The target is a protein adenylyltransferase from Methanoregula, possibly a single domain of it, and the binder is a nanobody.

Target sequence: MVRLKSLKGELAARYDVREIGIFGSVARGENDPGSDIDLLVEFGSRADLLTYIGLWQYLEDSFGMKIDLVSKGGLRSEMRDAVMQDVVYV

Starting design: QVQLVESGGGSVQAGGSLRLSCAASGSVSGILGQGWFRQAPGKEREGVAALDFDTGSTYYANSVKGRFTVSLDNAKNTVYLQMNSLKPEDTALYYCAAIVREGRDDYRPSLPLYWGQGTQVTVSA

The predicted pose of the binder on its target:
Amino acid sequence: MVRLKSLKGELAARYDVREIGIFGSVARGENDPGSDIDLLVEFGSRADLLTYIGLWQYLEDSFGMKIDLVSKGGLRSEMRDAVMQDVVYV
Amino acid sequence: QVQLVESGGGSVQAGGSLRLSCAASGSVSGILGQGWFRQAPGKEREGVAALDFDTGSTYYANSVKGRFTVSLDNAKNTVYLQMNSLKPEDTALYYCAAIVREGRDDYRPSLPLYWGQGTQVTVSA
Repeated sequence: MVRLKSLKGELAARYDVREIGIFGSVARGENDPGSDIDLLVEFGSRADLLTYIGLWQYLEDSFGMKIDLVSKGGLRSEMRDAVMQDVVYV
Repeated sequence: QVQLVESGGGSVQAGGSLRLSCAASGSVSGILGQGWFRQAPGKEREGVAALDFDTGSTYYANSVKGRFTVSLDNAKNTVYLQMNSLKPEDTALYYCAAIVREGRDDYRPSLPLYWGQGTQVTVSA
């Protein structure tokens, strides 16, 4: 949470991030051994596939661990409610 | 699981051409998109080109537009990067990346990102 919050300005400037949050077991306080960190991102209109992959690598480098990065626009409607219930925005 | 193997790197003089290949194996039917990234010594990894498998849309960094072309051979599960009019500043380790859908639709949304090990491109003046 704190590290992600400290990056927020750069994420907006470099990667066109409008919103970013944590969901899944880390957001619920149910850490699993070997679990990736699940992040939900909403991009602005300038983002493309290079932006998405680039941000993913940037976050893995910044956190030093595996990240599951999910774009909000890429969520299927049947999964959206479950993710939005868990997510904690920064 | 998906494995990505890059090939086609090498040394050329400025103005030359190279074609990189990124062959995918494993659970390849789930691939949603593939891209090429590069990292020069002392620099951060940067995006070069990408292909969206659903739409066929291509994306390029401004520094390579008009010189590089990304394409897909579905029969071989291979994405190519054709690099023309190469410049010394194109010297870098080139990586292939893929975003893959794994699991069932009712599974938590997870789109694993896979990387190849990289292939070196060196462009001499």

All structures and binding outcomes here are computed, not measured. Numbering runs sequentially along each chain, without an antibody scheme.

The starting nanobody rests on a largely hydrophobic helical surface. Its framework Phe37 packs against target Leu50, Ile53 and Gly54, while Ala50 and Tyr59 in CDR2 cover target Leu49 and Leu50. In CDR3, Ile99, Leu111 and Leu113, joined by framework Trp115, spread across target Tyr52, Ile53, Trp56 and Gln57. Binder Glu44 and Arg108 form salt bridges with target Arg14 and Asp38, respectively.

Each step makes replacements in the incumbent, the best design so far.

## Step 1

After A50F, Y59R and R108H, does binding go down?

Prediction: Yes, it goes down, and the incumbent stays. No reliable pose emerges. The replacements disturb both CDR2's packing around target Leu49 and Leu50 and CDR3's salt bridge to target Asp38, so none can be blamed alone.

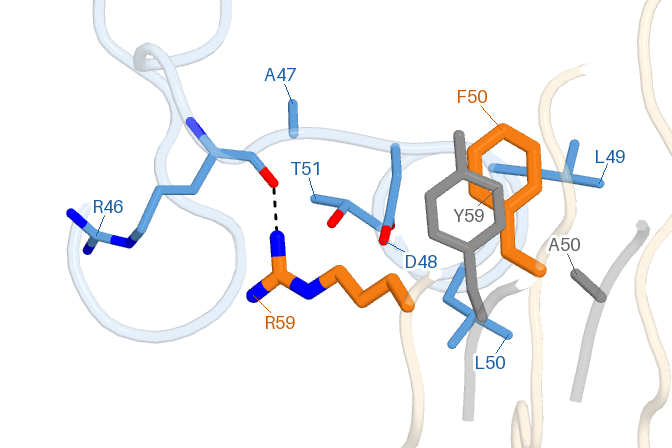
Y59R and A50F near target Asp48, Leu49 and Leu50, with old side chains gray, new ones orange and target residues blue. These views use one predicted model apiece and draw its polar contacts as dashes; some don't hold up in repeat predictions, and the text doesn't count them.

## Step 2

A quick check on A50W, D105Y and D106L: gain, loss or wash?

Prediction: A wash, so the incumbent stays. Trp50 keeps target Leu49 but trades Leu50 for Ile53. In CDR3, Tyr105 remains unengaged, while Leu106's backbone hydrogen-bonds to target Arg76. Other contacts come and go, perhaps cancelling out. Evidently position 50 can accommodate bulk.

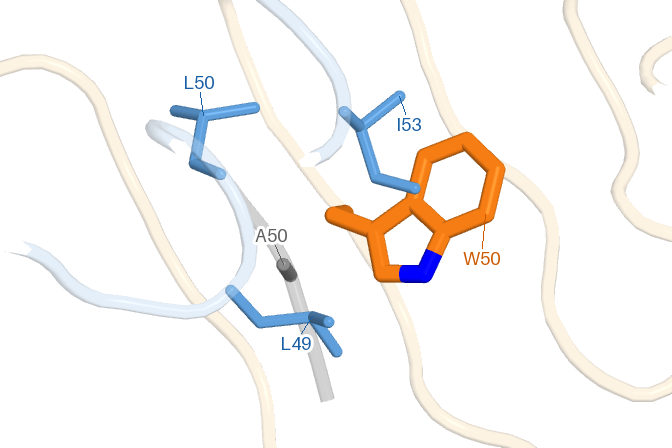
A50W beside target Leu49, Leu50 and Ile53.

## Step 3

Would the L111K variant bind less well than the incumbent?

Prediction: No, it would bind better, and it takes over. Lysine's long hydrocarbon stem packs on target Trp56, as leucine did, while binder Tyr59 loses target Leu50. The added positive charge may suit nearby target aspartates, but these contacts do not explain the gain.

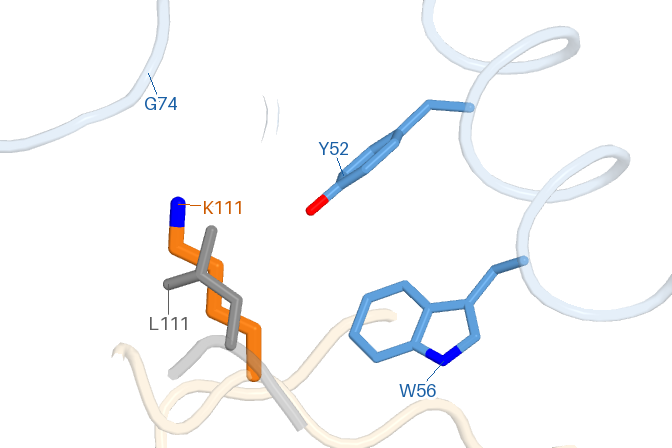
L111K beside target Tyr52 and Trp56.

## Step 4

True or false: A50N, R108N and K111Y together weaken binding.

Prediction: True, it becomes far weaker, and the variant is dropped. There is no dependable pose. Polar asparagine replaces an alanine facing target leucines, Arg108's current salt bridges to target Asp36 and Asp68 are forfeited, and the lysine against target Trp56 goes. Any could contribute.

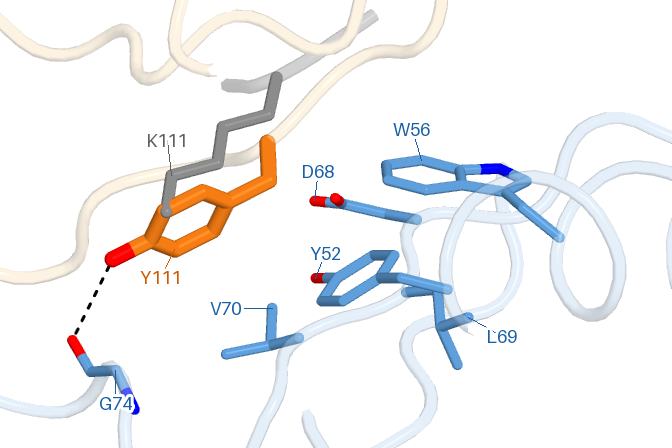
K111Y near target Tyr52, Trp56 and Asp68.

## Step 5

Gain, loss or no change from Y107S and P109L?

Prediction: Essentially no change, and neither is kept. Ser107 only grazes target Met79, where tyrosine packed, and Leu109 loses proline's contact with target Val70. These CDR3 contacts seem to contribute little.

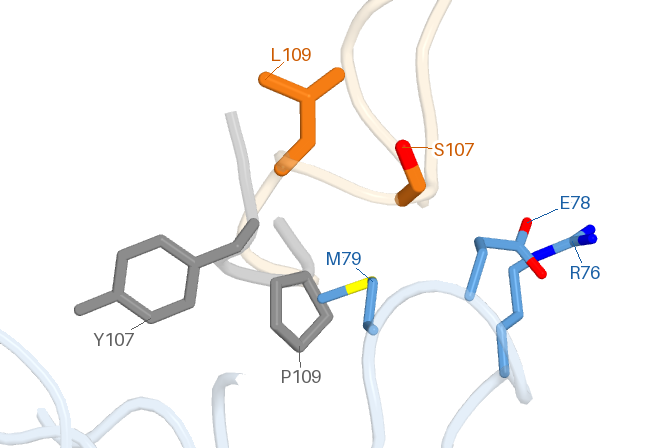
P109L and Y107S near target Arg76, Glu78 and Met79, with the old binder overlaid on the new pose.

## Step 6

Does L113S make the nanobody bind better?

Prediction: No, it binds far worse and is discarded. Leu113 packs on target Ile53 and Trp56; with serine, no trustworthy pose remains. A small polar side chain probably cannot cover this hydrophobic patch.

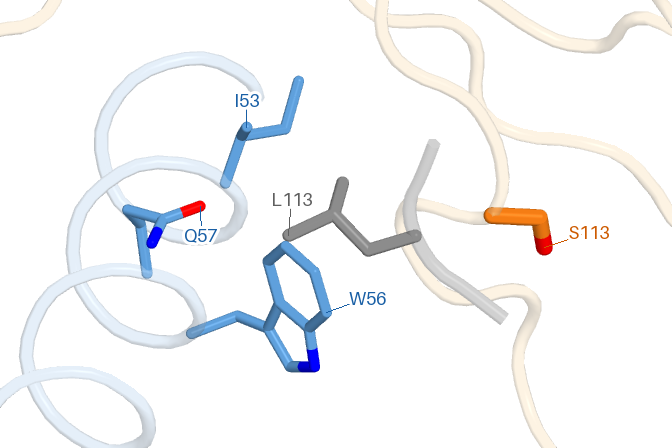
L113S beside target Ile53, Trp56 and Gln57.

## Step 7

After R104P, does binding go down?

Prediction: No, it stays level, and the incumbent stands. Neither arginine nor proline at this CDR3 position makes lasting contact with the target, which may explain the indifference.

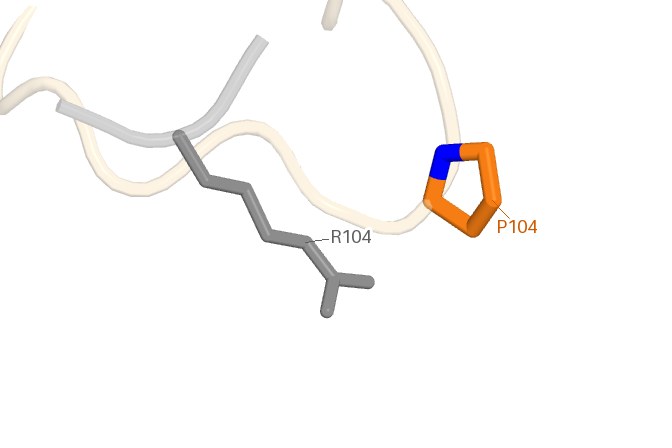
R104P, with the old binder overlaid on the new pose and no target residue close enough to draw.

## Step 8

I99R with D106K: gain, loss or wash?

Prediction: A large loss, so both are dropped. The model finds no convincing pose. Ile99 packs on target Tyr52, Ile53 and Trp56, whereas Asp106 has no stable partner. Putting charge into that hydrophobic cluster is the likelier cause, though it is not isolated.

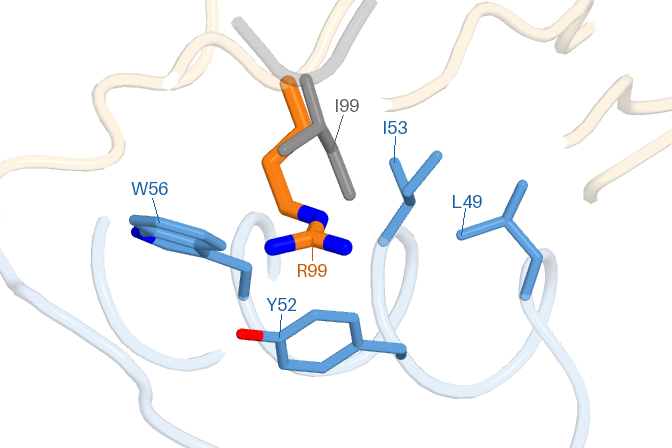
I99R among target Leu49, Tyr52, Ile53 and Trp56.

## Step 9

Would the variant with Y107Q, R108T and P112V bind less well than the incumbent?

Prediction: No, it would bind better, and all three carry forward. Gln107 and Thr108 merely brush target Met79, giving up tyrosine's packing there and arginine's bridges to target Asp36 and Asp68. Val112 skims target Trp56, as proline did, and Lys66. The contacts leave this gain unexplained.

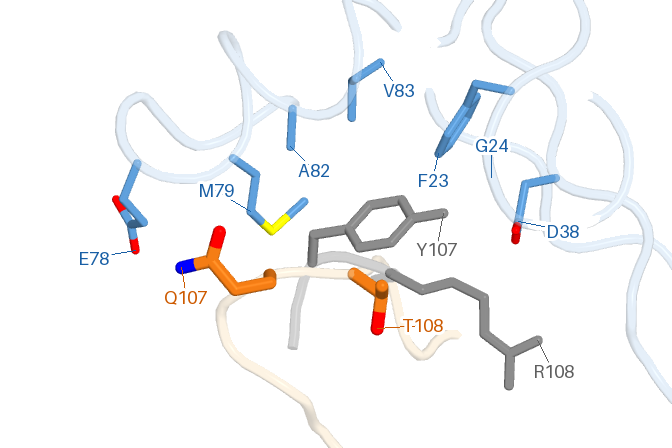
R108T and Y107Q near target Phe23, Asp38 and Met79.

## Step 10

True or false: E102K with D106P weakens binding.

Prediction: False; binding barely shifts, and the incumbent remains. Both CDR3 positions were unengaged. Now Lys102 forms a salt bridge with target Asp36, and Pro106's backbone hydrogen-bonds to target Arg76. Such polar contacts may only repay the cost of displacing water.

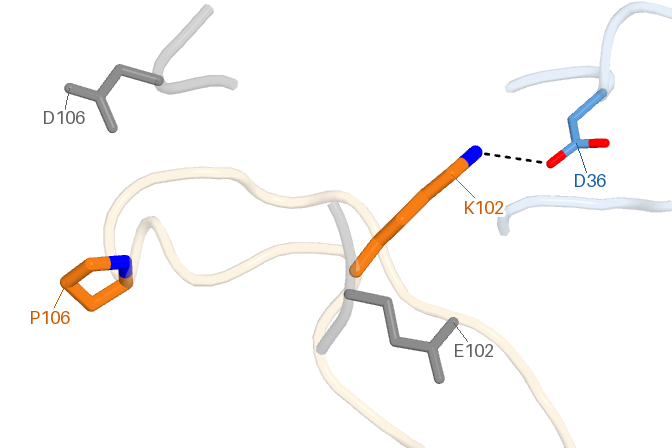
D106P and E102K with target Asp36, the old binder overlaid on the new pose.

## Step 11

Gain, loss or no change from S110G?

Prediction: No real change, so serine stays. Either residue makes only glancing contact with target Asp68, suggesting that the hydroxyl adds little. Binder Arg101 moves away from the like-charged target Arg76, without evident benefit.

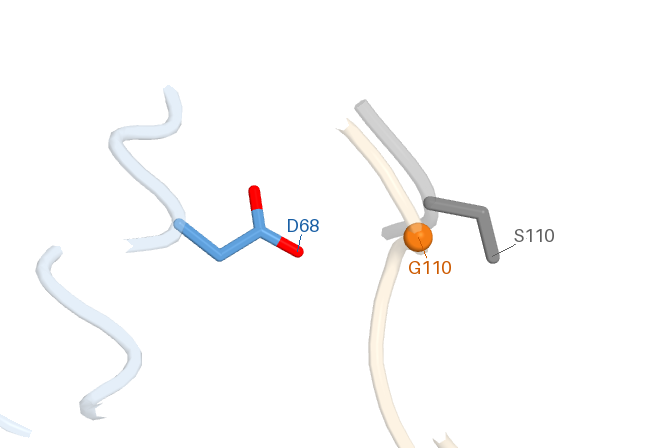
S110G beside target Asp68.

## Step 12

Does V112R make the nanobody bind better?

Prediction: Yes, binding goes up, giving a new incumbent. Valine only skimmed target Trp56 and Lys66, whereas arginine reaches target Asp36 and forms a salt bridge. That pairing plausibly explains the gain, although Lys102's bridge to the same aspartate came with none, so placement may matter.

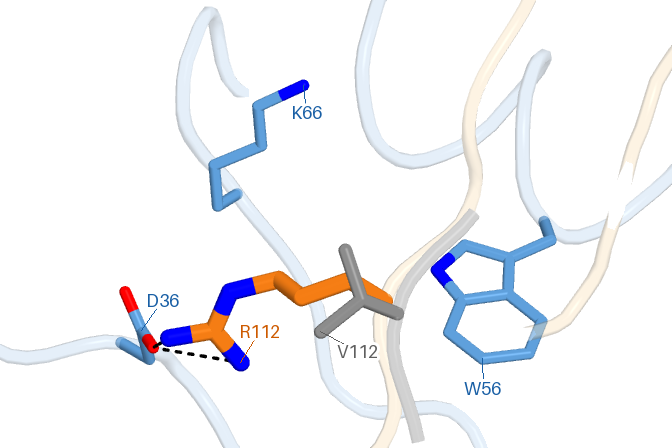
V112R with target Asp36, Trp56 and Lys66.

## Step 13

After L113F, does binding go down?

Prediction: Yes, sharply, and leucine stays. Phenylalanine keeps target Ile53, Trp56 and Gln57, adding Glu60 and a backbone hydrogen bond to Lys66. However, binder Trp115 loses its packing on target Ile53 and its hydrogen bond to Gln57. The larger ring may unseat this neighbor.

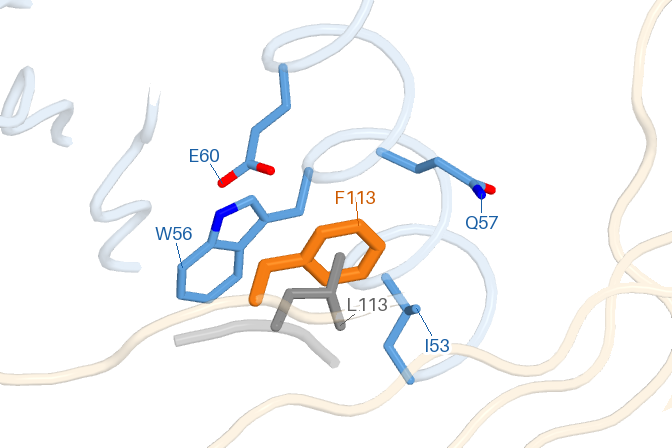
L113F among target Ile53, Trp56, Gln57 and Glu60.

## Step 14

A quick check on L113D: gain, loss or wash?

Prediction: A large loss, leaving the incumbent in place. Aspartate keeps only target Trp56 of leucine's partners and brings negative charge near target Glu60. Hydrogen bonds from binder Lys111 to target Asp68 and binder Trp115 to target Gln57 also vanish. Together, serine, phenylalanine and aspartate suggest that this site needs both hydrophobicity and the right shape.

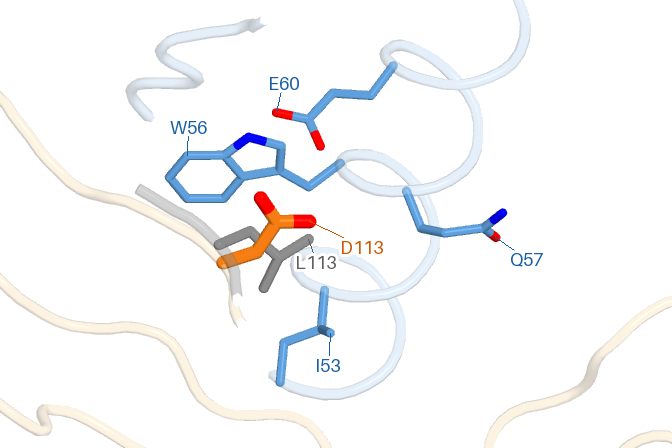
L113D among target Ile53, Trp56, Gln57 and Glu60.

## Step 15

Would the Q107S variant bind less well than the incumbent?

Prediction: No, about as well, and glutamine stays. Position 107 now has no persistent target contact with either residue, so shortening it probably costs nothing.

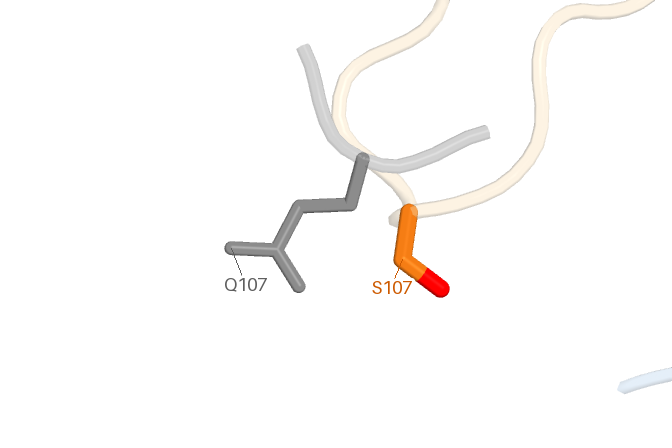
Q107S, with no target residue close enough to draw.

## Step 16

True or false: L51M weakens binding.

Prediction: False; binding hardly moves, and the incumbent holds. Both side chains are similarly hydrophobic, and this CDR2 position only grazes target Leu49 either way.

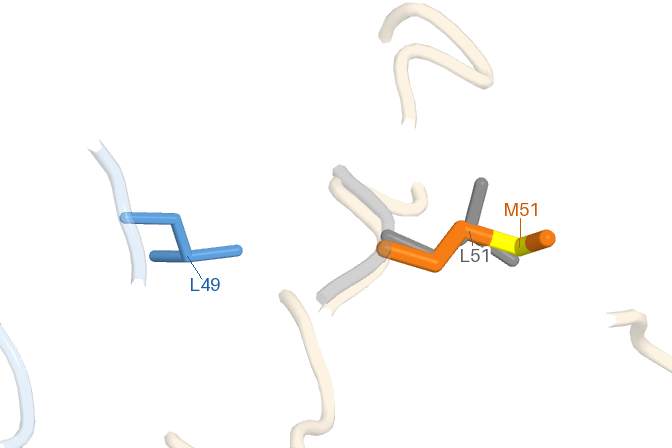
L51M near target Leu49.

## Step 17

Gain, loss or no change from I99S and P109V?

Prediction: A loss, and neither is kept. Ser99 gives up target Tyr52 and Ile53 and scarcely reaches Trp56. Val109 moves from proline's partner, target Met79, to Phe23 and Val70. Losing isoleucine's packing is the likelier cause, consistent with step 8, though again two replacements coincide.

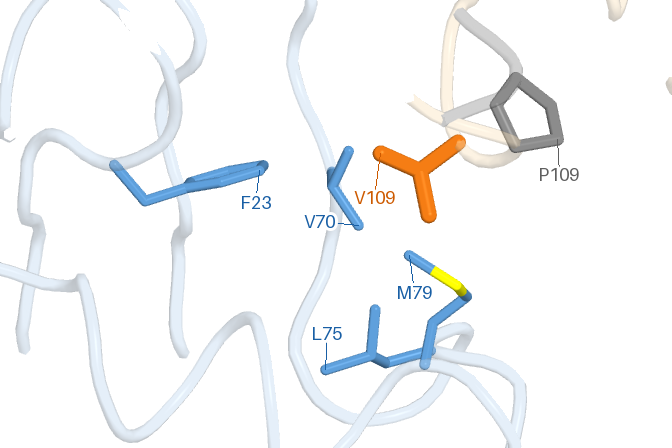
P109V near target Phe23, Val70 and Met79, with the old binder overlaid on the new pose.

## Step 18

Do G33A and P109D make the nanobody bind better?

Prediction: Yes, binding goes up, and both are adopted. In CDR1, alanine's methyl packs on target Leu49, where glycine had no steady contact. Asp109 exchanges proline's packing on target Met79 for packing and a salt bridge with Arg76. Binder Arg112 also settles against target Lys66. Either replacement could be responsible.

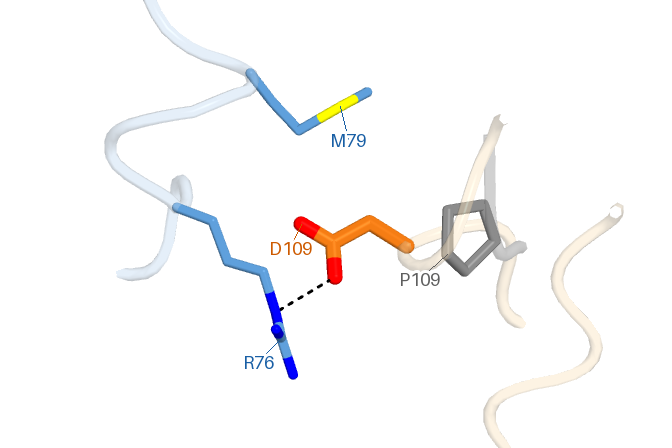
P109D beside target Arg76 and Met79.

## Step 19

After R104Q and S110G, does binding go down?

Prediction: No, it goes up instead, and both are kept. Unlike the unengaged arginine, Gln104 packs on and hydrogen-bonds to target Arg76, as a neutral amide can without repulsion. The backbones of binder Asp105 and Thr108 also bond to that arginine. Gly110's backbone now bonds to target Asp68, though binder Asp109 approaches that like charge. S110G alone was neutral, hinting at glutamine's role, but that was in a different incumbent.

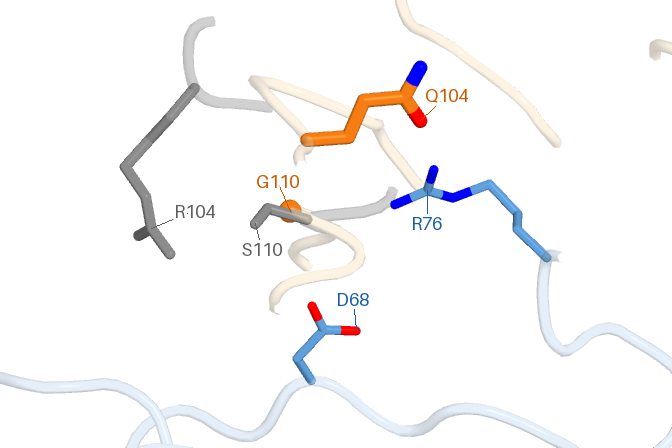
R104Q and S110G with target Asp68 and Arg76, the old binder overlaid on the new pose.

## The resulting design

The best design comes from step 19 and is predicted to bind far better than the start, with a confidently modelled interface. Relative to the start, it carries G33A, R104Q, Y107Q, R108T, P109D, S110G, L111K and P112R.

Final design: QVQLVESGGGSVQAGGSLRLSCAASGSVSGILAQGWFRQAPGKEREGVAALDFDTGSTYYANSVKGRFTVSLDNAKNTVYLQMNSLKPEDTALYYCAAIVREGQDDQTDGKRLYWGQGTQVTVSA

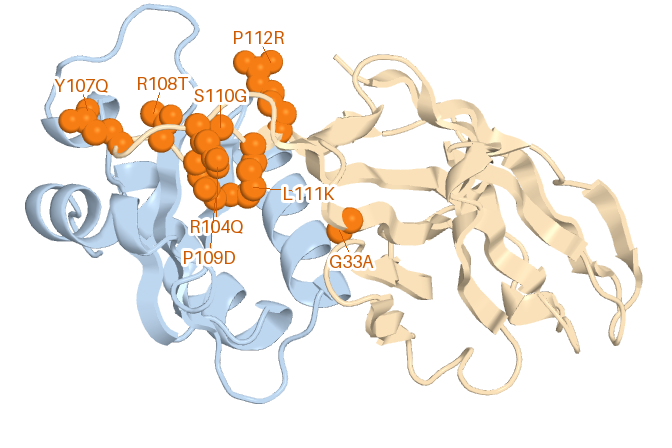
The final complex, with the target pale blue, the binder pale orange and side chains differing from the start as orange spheres.

## What this target wants

The predictions favor hydrophobic cover over target Leu49, Leu50, Tyr52, Ile53 and Trp56. Binder Phe37, Ile99, Leu113 and Trp115 supply most of it, helped by Ala33, Ala50 and Tyr59. Leucine at 113 has the clearest support; the evidence for isoleucine at 99 comes from paired replacements.

Around that core, they favor complementary polar groups in CDR3. Lys111 lies on target Trp56 and, in the final model, bridges to Asp68, while Arg112 pairs with target Asp36. Gln104 and Asp109, aided by backbone hydrogen bonds, engage target Arg76.

They disfavor small polar, acidic or bulky aromatic residues at binder position 113, and probably polar or charged ones at 99. Conservative replacements at the fringe, such as 51 and 107, make little predicted difference, and extra contacts appear to help only while the hydrophobic core stays seated.